The target is a DsrE family protein from Desulfovibrio.

Target sequence: MQPDTERQPEKLCIIWSSRDPEVARNLVFMYGGNALPKGWWKEVTLVVWGPSQQMLAFDAATRKELSLLQERGVHIIACRACAERYNLTAVLEEMGLEVDYVGAFFTSVLKSPEWSSVTF

Starting nanobody, numbered sequentially along the chain: QVQLQESGGGLVQAGGSLRLSCAASGYTNNIYEMGWYRQAPGKEREFVAAIKRLGSAKYADSVKGRFTISRDNAKNTVYLQMNSLKPEDTAVYYCAARLNGRTSEYYWGQGTQVTVSS

Structure prediction before any mutation:
Amino acid sequence: MQPDTERQPEKLCIIWSSRDPEVARNLVFMYGGNALPKGWWKEVTLVVWGPSQQMLAFDAATRKELSLLQERGVHIIACRACAERYNLTAVLEEMGLEVDYVGAFFTSVLKSPEWSSVTF
Amino acid sequence: QVQLQESGGGLVQAGGSLRLSCAASGYTNNIYEMGWYRQAPGKEREFVAAIKRLGSAKYADSVKGRFTISRDNAKNTVYLQMNSLKPEDTAVYYCAARLNGRTSEYYWGQGTQVTVSS
Repeated sequence: MQPDTERQPEKLCIIWSSRDPEVARNLVFMYGGNALPKGWWKEVTLVVWGPSQQMLAFDAATRKELSLLQERGVHIIACRACAERYNLTAVLEEMGLEVDYVGAFFTSVLKSPEWSSVTF
Repeated sequence: QVQLQESGGGLVQAGGSLRLSCAASGYTNNIYEMGWYRQAPGKEREFVAAIKRLGSAKYADSVKGRFTISRDNAKNTVYLQMNSLKPEDTAVYYCAARLNGRTSEYYWGQGTQVTVSS
């Protein structure tokens, strides 16, 4: 008998790209903020990738919501390539965010049975 | 609220190797960078190496090519592999952690002694 191993991913990678504040509030922060406290996932990484960086850089309410996710254990990383293109690297680092290149990491997420990913 | 515990220090001859470990405990979910500083007698504490959660690392010029920092996120542990040790590397090595980008705040371990004899 050939083993049929279907993995249930335990780790979630959320790509937050949209600059729409309703997407941020009702999808990213709501689901991302509940994922660990509710026990739905063992690890959650939120990648701030694309236009969401501009919203995050200039909206204090959004920055407050992100801090709550960090307190709940969500690992938050801003894409450095996008930050460089927007000239936001220093701003995002001063906000306390990890800013790093995420291409290799996200590729490993997409190829791994341990991870699920969703883009908002 | 974060505690850091170093291990792996000791006495080694020049040219030898040591591997330091630092385990973080307590409220570790917000640690985004961990690293090592060192302090020799009569000198100021100096940066050695640091590594971010995704593995981006930086090194002091004096240790590049000889030291390698690595991280096991599942164990909240950082390692410093020190090769080709020189007497100038003799120091107390301190583990350091930064939380969620509070760049002026570090958590520090108690330190572990590394002594490199000629």

All structures and binding outcomes here are computed predictions, not laboratory measurements.

## Trial 1: Positions 52 and 100

Q: Binder K52, in CDR2, hydrogen-bonds to the backbone of target V99 near the positively charged target R80. Binder N100, in CDR3, grazes target Q70 and G96. What does K52->R/N100->L do?

A: It ranks lower than the starting design, which remains the parent sequence, the best so far. No reliable binding pose emerges. Arginine keeps a positive charge near target R80, but either mutation could be responsible.

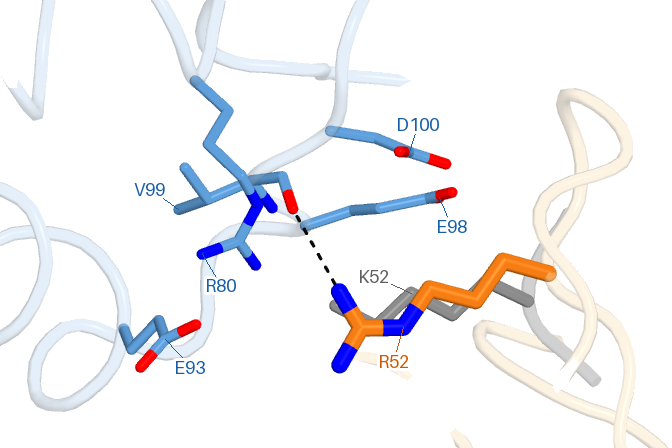
K52->R near target R80 and V99, with the old side chain gray, the new one orange and target residues blue. Throughout, dashed lines are the polar contacts of just the one model drawn; the text follows the consensus of the predictions, so the two can differ.

## Trial 2: Positions 27, 32 and 52

Q: In CDR1, binder Y27 hydrogen-bonds to the backbone of target E71, and Y32 rests against target E98. How does Y27->H/Y32->T/K52->N fare, replacing both along with the lysine that bonds to target V99?

A: The calculation disfavors it and cannot place the binder with confidence. Shortening all three side chains may remove too much contact surface.

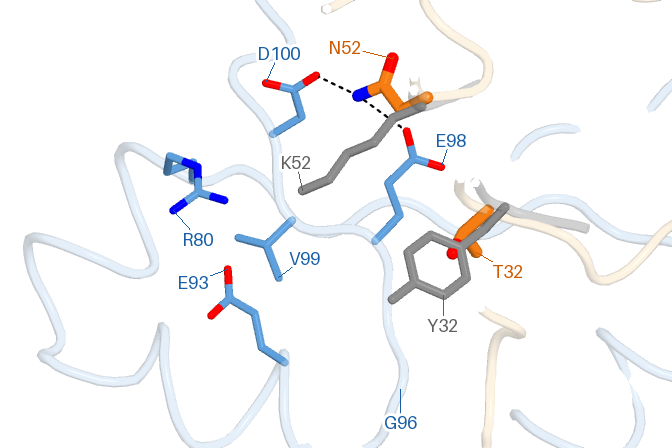
K52->N and Y32->T beside target R80, E98 and V99.

## Trial 3: Positions 53 and 56

Q: In CDR2, binder R53 leans on target H75, and S56 hydrogen-bonds to target D100. What comes of R53->K/S56->N?

A: A predicted loss, with an uncertain pose. Charge and polarity are preserved, so shape may matter: lysine lacks arginine's flat end, and asparagine bonds at a different reach than serine.

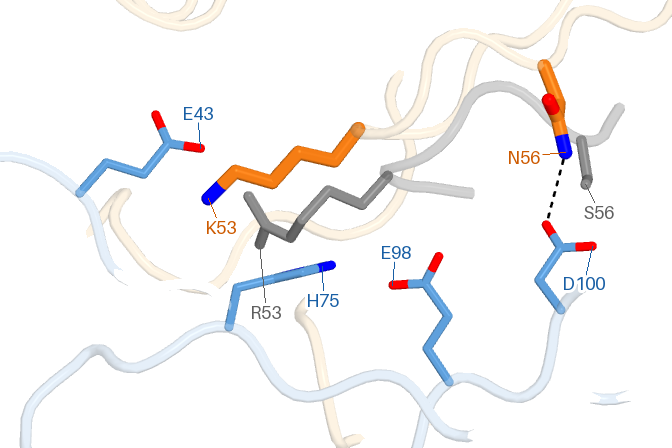
R53->K and S56->N with target H75 and D100.

## Trial 4: Positions 30 and 56

Q: Binder N30, in CDR1, brushes target Q70, while S56 bonds to target D100. What happens with N30->P/S56->I?

A: The variant is a poorer predicted binder and has no dependable pose. Isoleucine cannot replace serine's hydrogen bond, and proline restricts the loop backbone. Either could contribute.

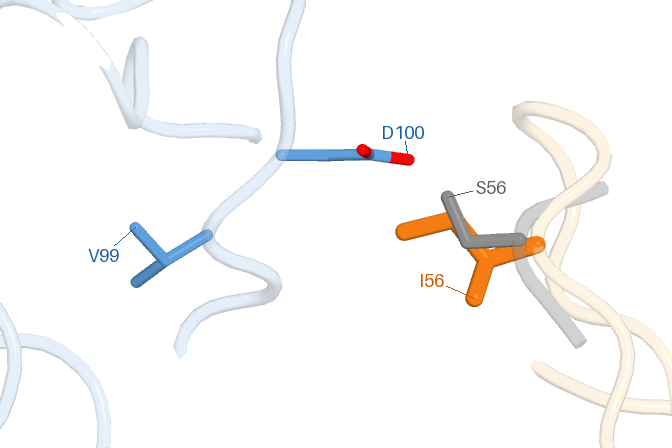
S56->I next to target V99 and D100.

## Trial 5: Positions 30, 52 and 102

Q: Binder N30 skims target Q70, K52 bonds to target V99, and R102 in CDR3 has no lasting partner. How does N30->R/K52->G/R102->K compare?

A: It ranks about the same and is not kept. R30 lies against target E71, while G52 and K102 only graze target E98 and G96, respectively. The lysine's hydrogen bond looks dispensable, perhaps because its loss is offset by less repulsion from target R80.

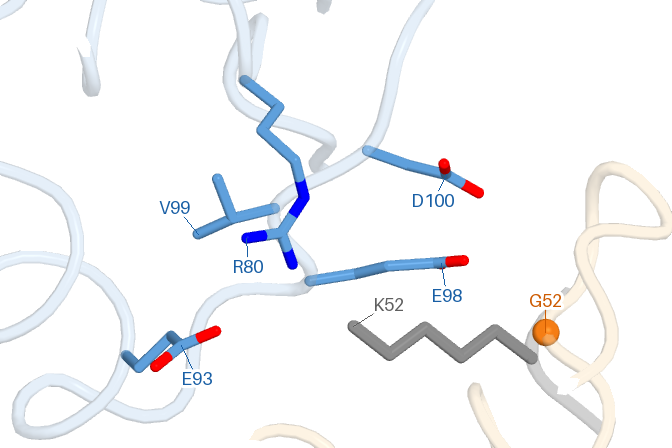
K52->G near target R80, E98 and V99.

## Trial 6: Positions 29 and 100

Q: Binder N29, in CDR1, sits against target G73, and N100 just reaches target Q70 and G96. What is the effect of N29->F/N100->Q?

A: Predicted binding is essentially unchanged, so the parent sequence stays. F29 covers target E71 and G73. The longer Q100 contacts target L97 and hydrogen-bonds to target Q70 and the I76 backbone. These added contacts do not explain the flat result.

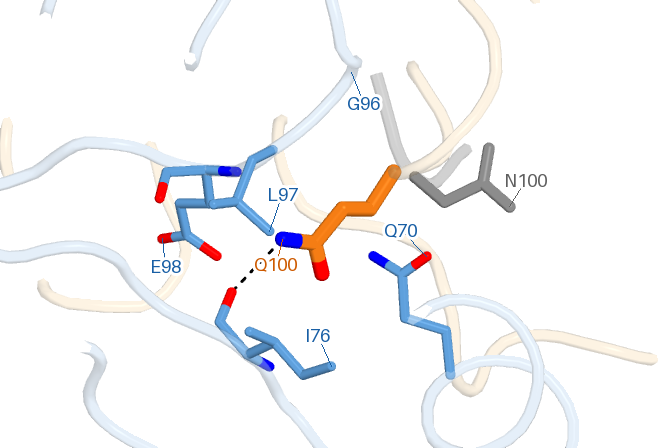
N100->Q among target Q70, I76 and L97.

## Trial 7: Positions 56 and 101

Q: Binder S56 bonds to target D100, and G101 in CDR3 makes a backbone-to-backbone hydrogen bond with target G96. Where does S56->E/G101->N land?

A: It ranks lower, without a trustworthy pose. Glutamate would bring a negative charge toward the acidic target D100, a plausible penalty, though its effect cannot be separated from that of N101.

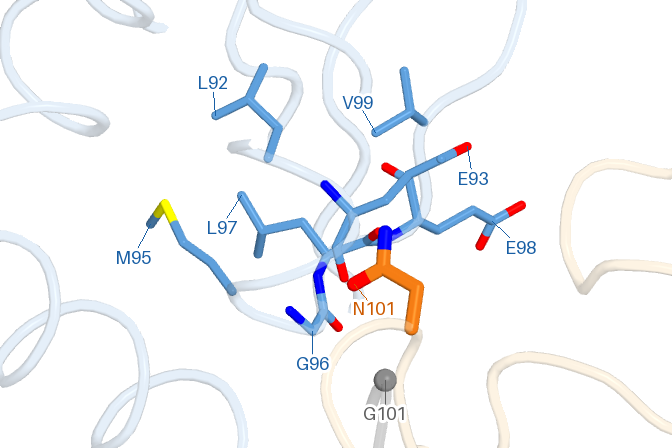
G101->N near target G96 and L97, with the variant laid onto the earlier design's pose.

## Trial 8: Positions 27 and 32

Q: Binder Y27 bonds to the backbone of target E71, and Y32 lies on target E98. What follows from Y27->D/Y32->I?

A: The ranking hardly moves, and neither mutation is carried forward. D27 has no steady contact, but I32 still meets target E98. Elsewhere, binder R53 settles against target E98 and N100 hydrogen-bonds to target Q70, which may compensate for the lost bond.

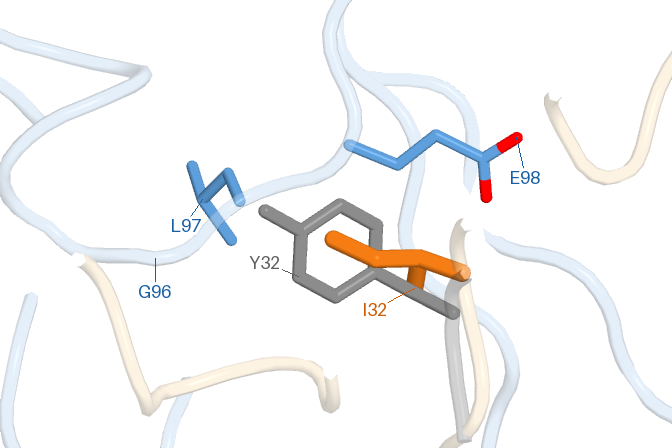
Y32->I beside target G96, L97 and E98.

## Trial 9: Positions 32, 54 and 101

Q: Binder L54, in CDR2, nestles against target I77 and F105, while Y32 touches target E98 and G101 bonds to target G96. How is Y32->W/L54->E/G101->N judged?

A: It is disfavored by the calculation, and its placement is unresolved. Putting a carboxylate against a hydrophobic patch is probably costly, although the other two mutations may share the blame.

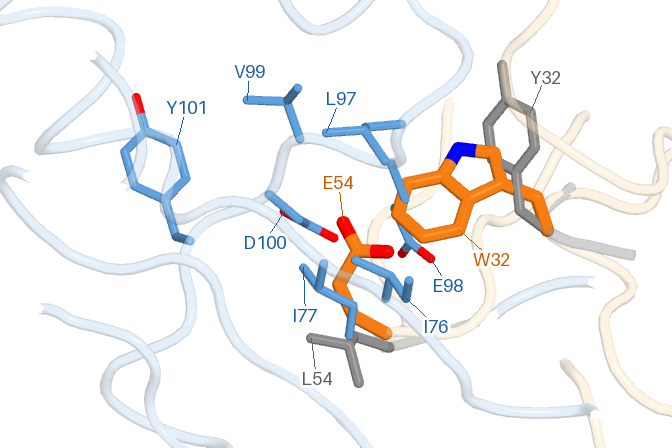
L54->E and Y32->W near target I77 and E98, with the variant laid onto the earlier design's pose.

## Trial 10: Positions 52, 100 and 101

Q: Binder K52 bonds to target V99 near R80, N100 brushes target Q70 and G96, and G101 pairs with the target G96 backbone. What does K52->G/N100->Q/G101->M bring?

A: A predicted gain, making this the new parent sequence. The pose shifts. M101 keeps the backbone bond and lays its side chain against target R63, L66, S67 and L97. Q100 rests on target Q70 and hydrogen-bonds to the backbones of target V74 and I76, while G52 grazes target E98.

Flexible, nonpolar methionine suits those leucines and is a likely contributor, since the other two mutations appeared earlier in neutral variants. No trial isolates it, however, and the three may work together.

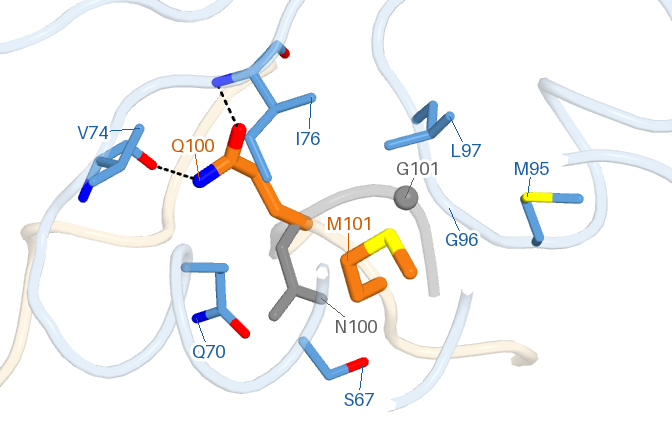
G101->M and N100->Q near target S67, Q70, I76 and L97, with the old binder laid onto the new pose.

## Trial 11: Positions 32 and 52

Q: Binder Y32 now spans target G96, L97 and E98, and G52 lightly meets target E98. What about Y32->F/G52->N?

A: This is a poorer predicted binder, with no convincing pose. The tyrosine hydroxyl may help in the shifted arrangement, or asparagine may crowd position 52. The contacts cannot settle which.

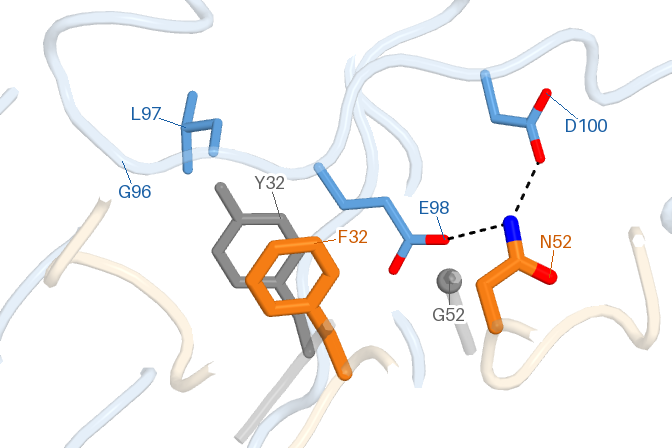
Y32->F and G52->N with target G96, L97 and E98.

## Trial 12: Positions 53 and 54

Q: Binder R53 rests on target H75 and bonds through its backbone to target E98, while L54 covers target I77 and F105. How does R53->S/L54->Y do?

A: It ranks far lower and cannot be positioned reliably. Serine probably gives up the contact with target H75, and a rigid tyrosine may not fit where leucine does.

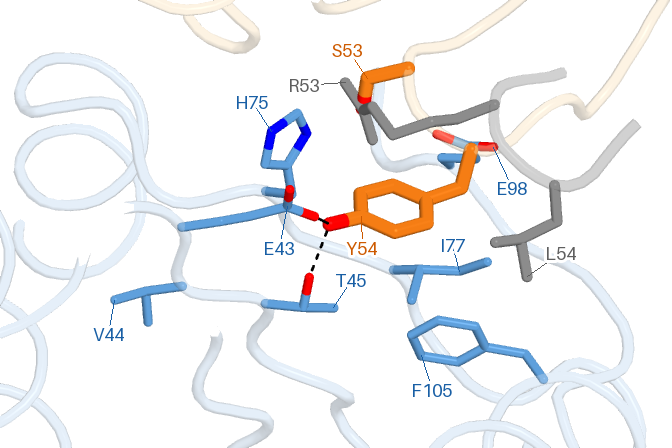
L54->Y and R53->S near target H75, I77 and F105.

## Trial 13: Positions 56 and 103

Q: Binder S56 hydrogen-bonds to target D100, and T103 in CDR3 scarcely reaches target E94. What is the result of S56->R/T103->P?

A: The predicted gain is large, and both mutations enter the parent sequence. R56 lies along target R80 and D100, and P103 fits against target E94, M95 and G96. The backbone of binder L54 gains a hydrogen bond to target E98, while Y27 loses its bond to target E71.

Attraction to target D100 may offset the like charge of R80, and proline may stiffen CDR3 while adding contact. Neither mutation can take the credit alone.

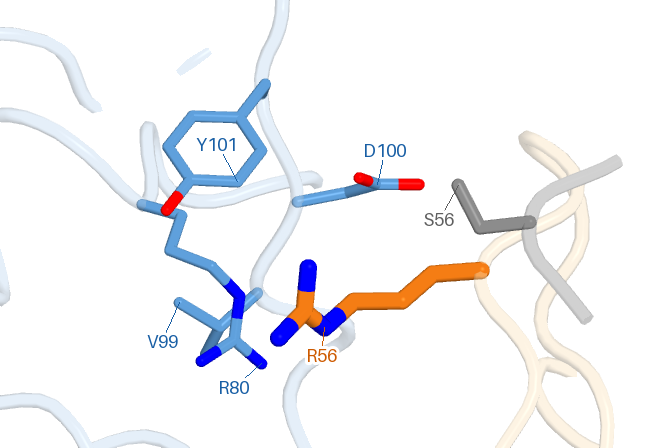
S56->R beside target R80 and D100.

## Trial 14: Positions 27, 56 and 99

Q: Binder Y27 now lacks a steady partner, R56 lies on target R80 and D100, and L99 in CDR3 skims target G96. How does Y27->M/R56->S/L99->V compare?

A: The calculation disfavors it. S56 regains its bond to target D100, M27 makes no lasting contact, and V99 only brushes target Q70 and G96. With so little contact at the other two positions, losing the arginine is the likeliest cause.

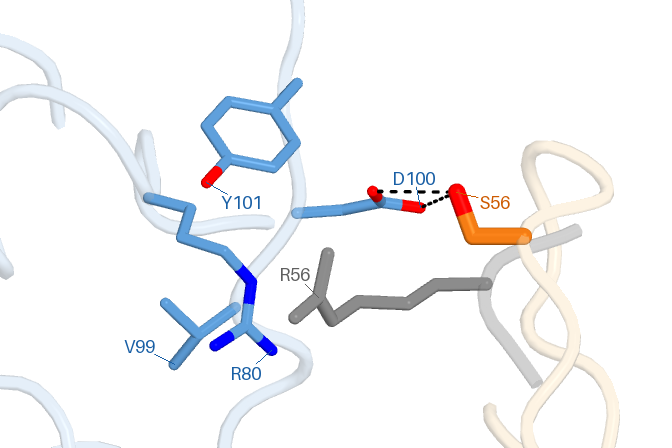
R56->S beside target R80 and D100.

## Trial 15: Positions 53 and 99

Q: Binder R53 touches target H75 and holds target E98 through a salt bridge and a backbone hydrogen bond. Binder L99 grazes target G96. What does R53->W/L99->I do?

A: It ranks higher and becomes the parent sequence. W53 gives up the salt bridge, keeps the backbone bond and spreads across target H75, I77 and F105. Binder L54 adds contact with target E98, while I99 only skims target Q70 and G96. The broad ring covering a hydrophobic patch probably explains the gain, though it is not tested alone.

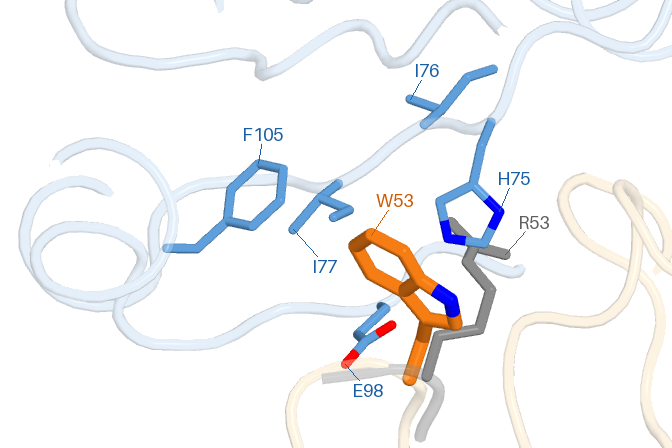
R53->W with target H75, I77, E98 and F105.

## Trial 16: Positions 30 and 102

Q: Binder N30 now sits against target Q70 and hydrogen-bonds to it, and R102 brushes target M95. What happens with N30->F/R102->Q?

A: A large predicted loss follows, so the parent sequence stands. F30 lies on target G73, V74 and H75 instead of Q70, and binder Q100 loses contact with target H75. Q102 still grazes target M95. The likelier culprit is the phenyl ring, which forfeits a hydrogen bond and may intrude on Q100's space.

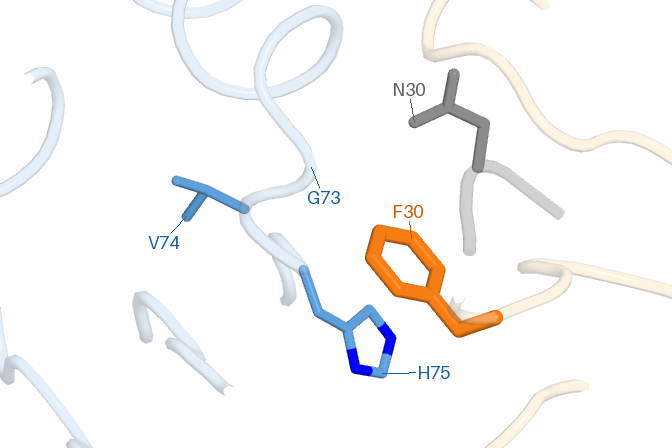
N30->F near target G73, V74 and H75, with the old binder laid onto the new pose.

## The resulting design

The best design comes from trial 15 and ranks far higher than the start, with a confidently predicted interface. It carries K52->G/R53->W/S56->R/L99->I/N100->Q/G101->M/T103->P.

Final sequence: QVQLQESGGGLVQAGGSLRLSCAASGYTNNIYEMGWYRQAPGKEREFVAAIGWLGRAKYADSVKGRFTISRDNAKNTVYLQMNSLKPEDTAVYYCAARIQMRPSEYYWGQGTQVTVSS

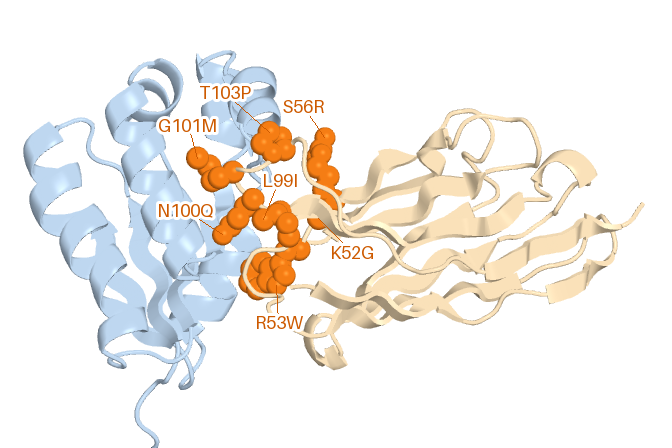
The whole final complex, with the target pale blue, the binder pale orange and side chains that differ from the start as orange spheres.

## What this target wants

Because mutations come in groups, preferences at single positions are inferences. In CDR2, the predictions favor a broad aromatic at 53 and leucine at 54 over target I77 and F105, with both backbones bonding to target E98. They also favor arginine at 56, against target D100 and R80, and accept glycine at 52.

In CDR3, they favor glutamine at 100 to reach the backbones of target V74 and I76, a flexible hydrophobic side chain at 101 against target L66 and L97, and proline at 103 on target E94 through G96. In CDR1, the best design keeps a small polar N30 bonded to target Q70 and Y32 across target G96 through E98. Binder Y27 ends up bonded to the target G73 backbone, but its contact comes and goes and seems less important.

The predictions argue against a bulky ring at 30, lysine or serine at 53, glutamate or tyrosine at 54, asparagine, isoleucine or glutamate at 56, and asparagine at 52 or 101. Overall, they favor covering the target's hydrophobic patches while preserving the hydrogen bonds around them.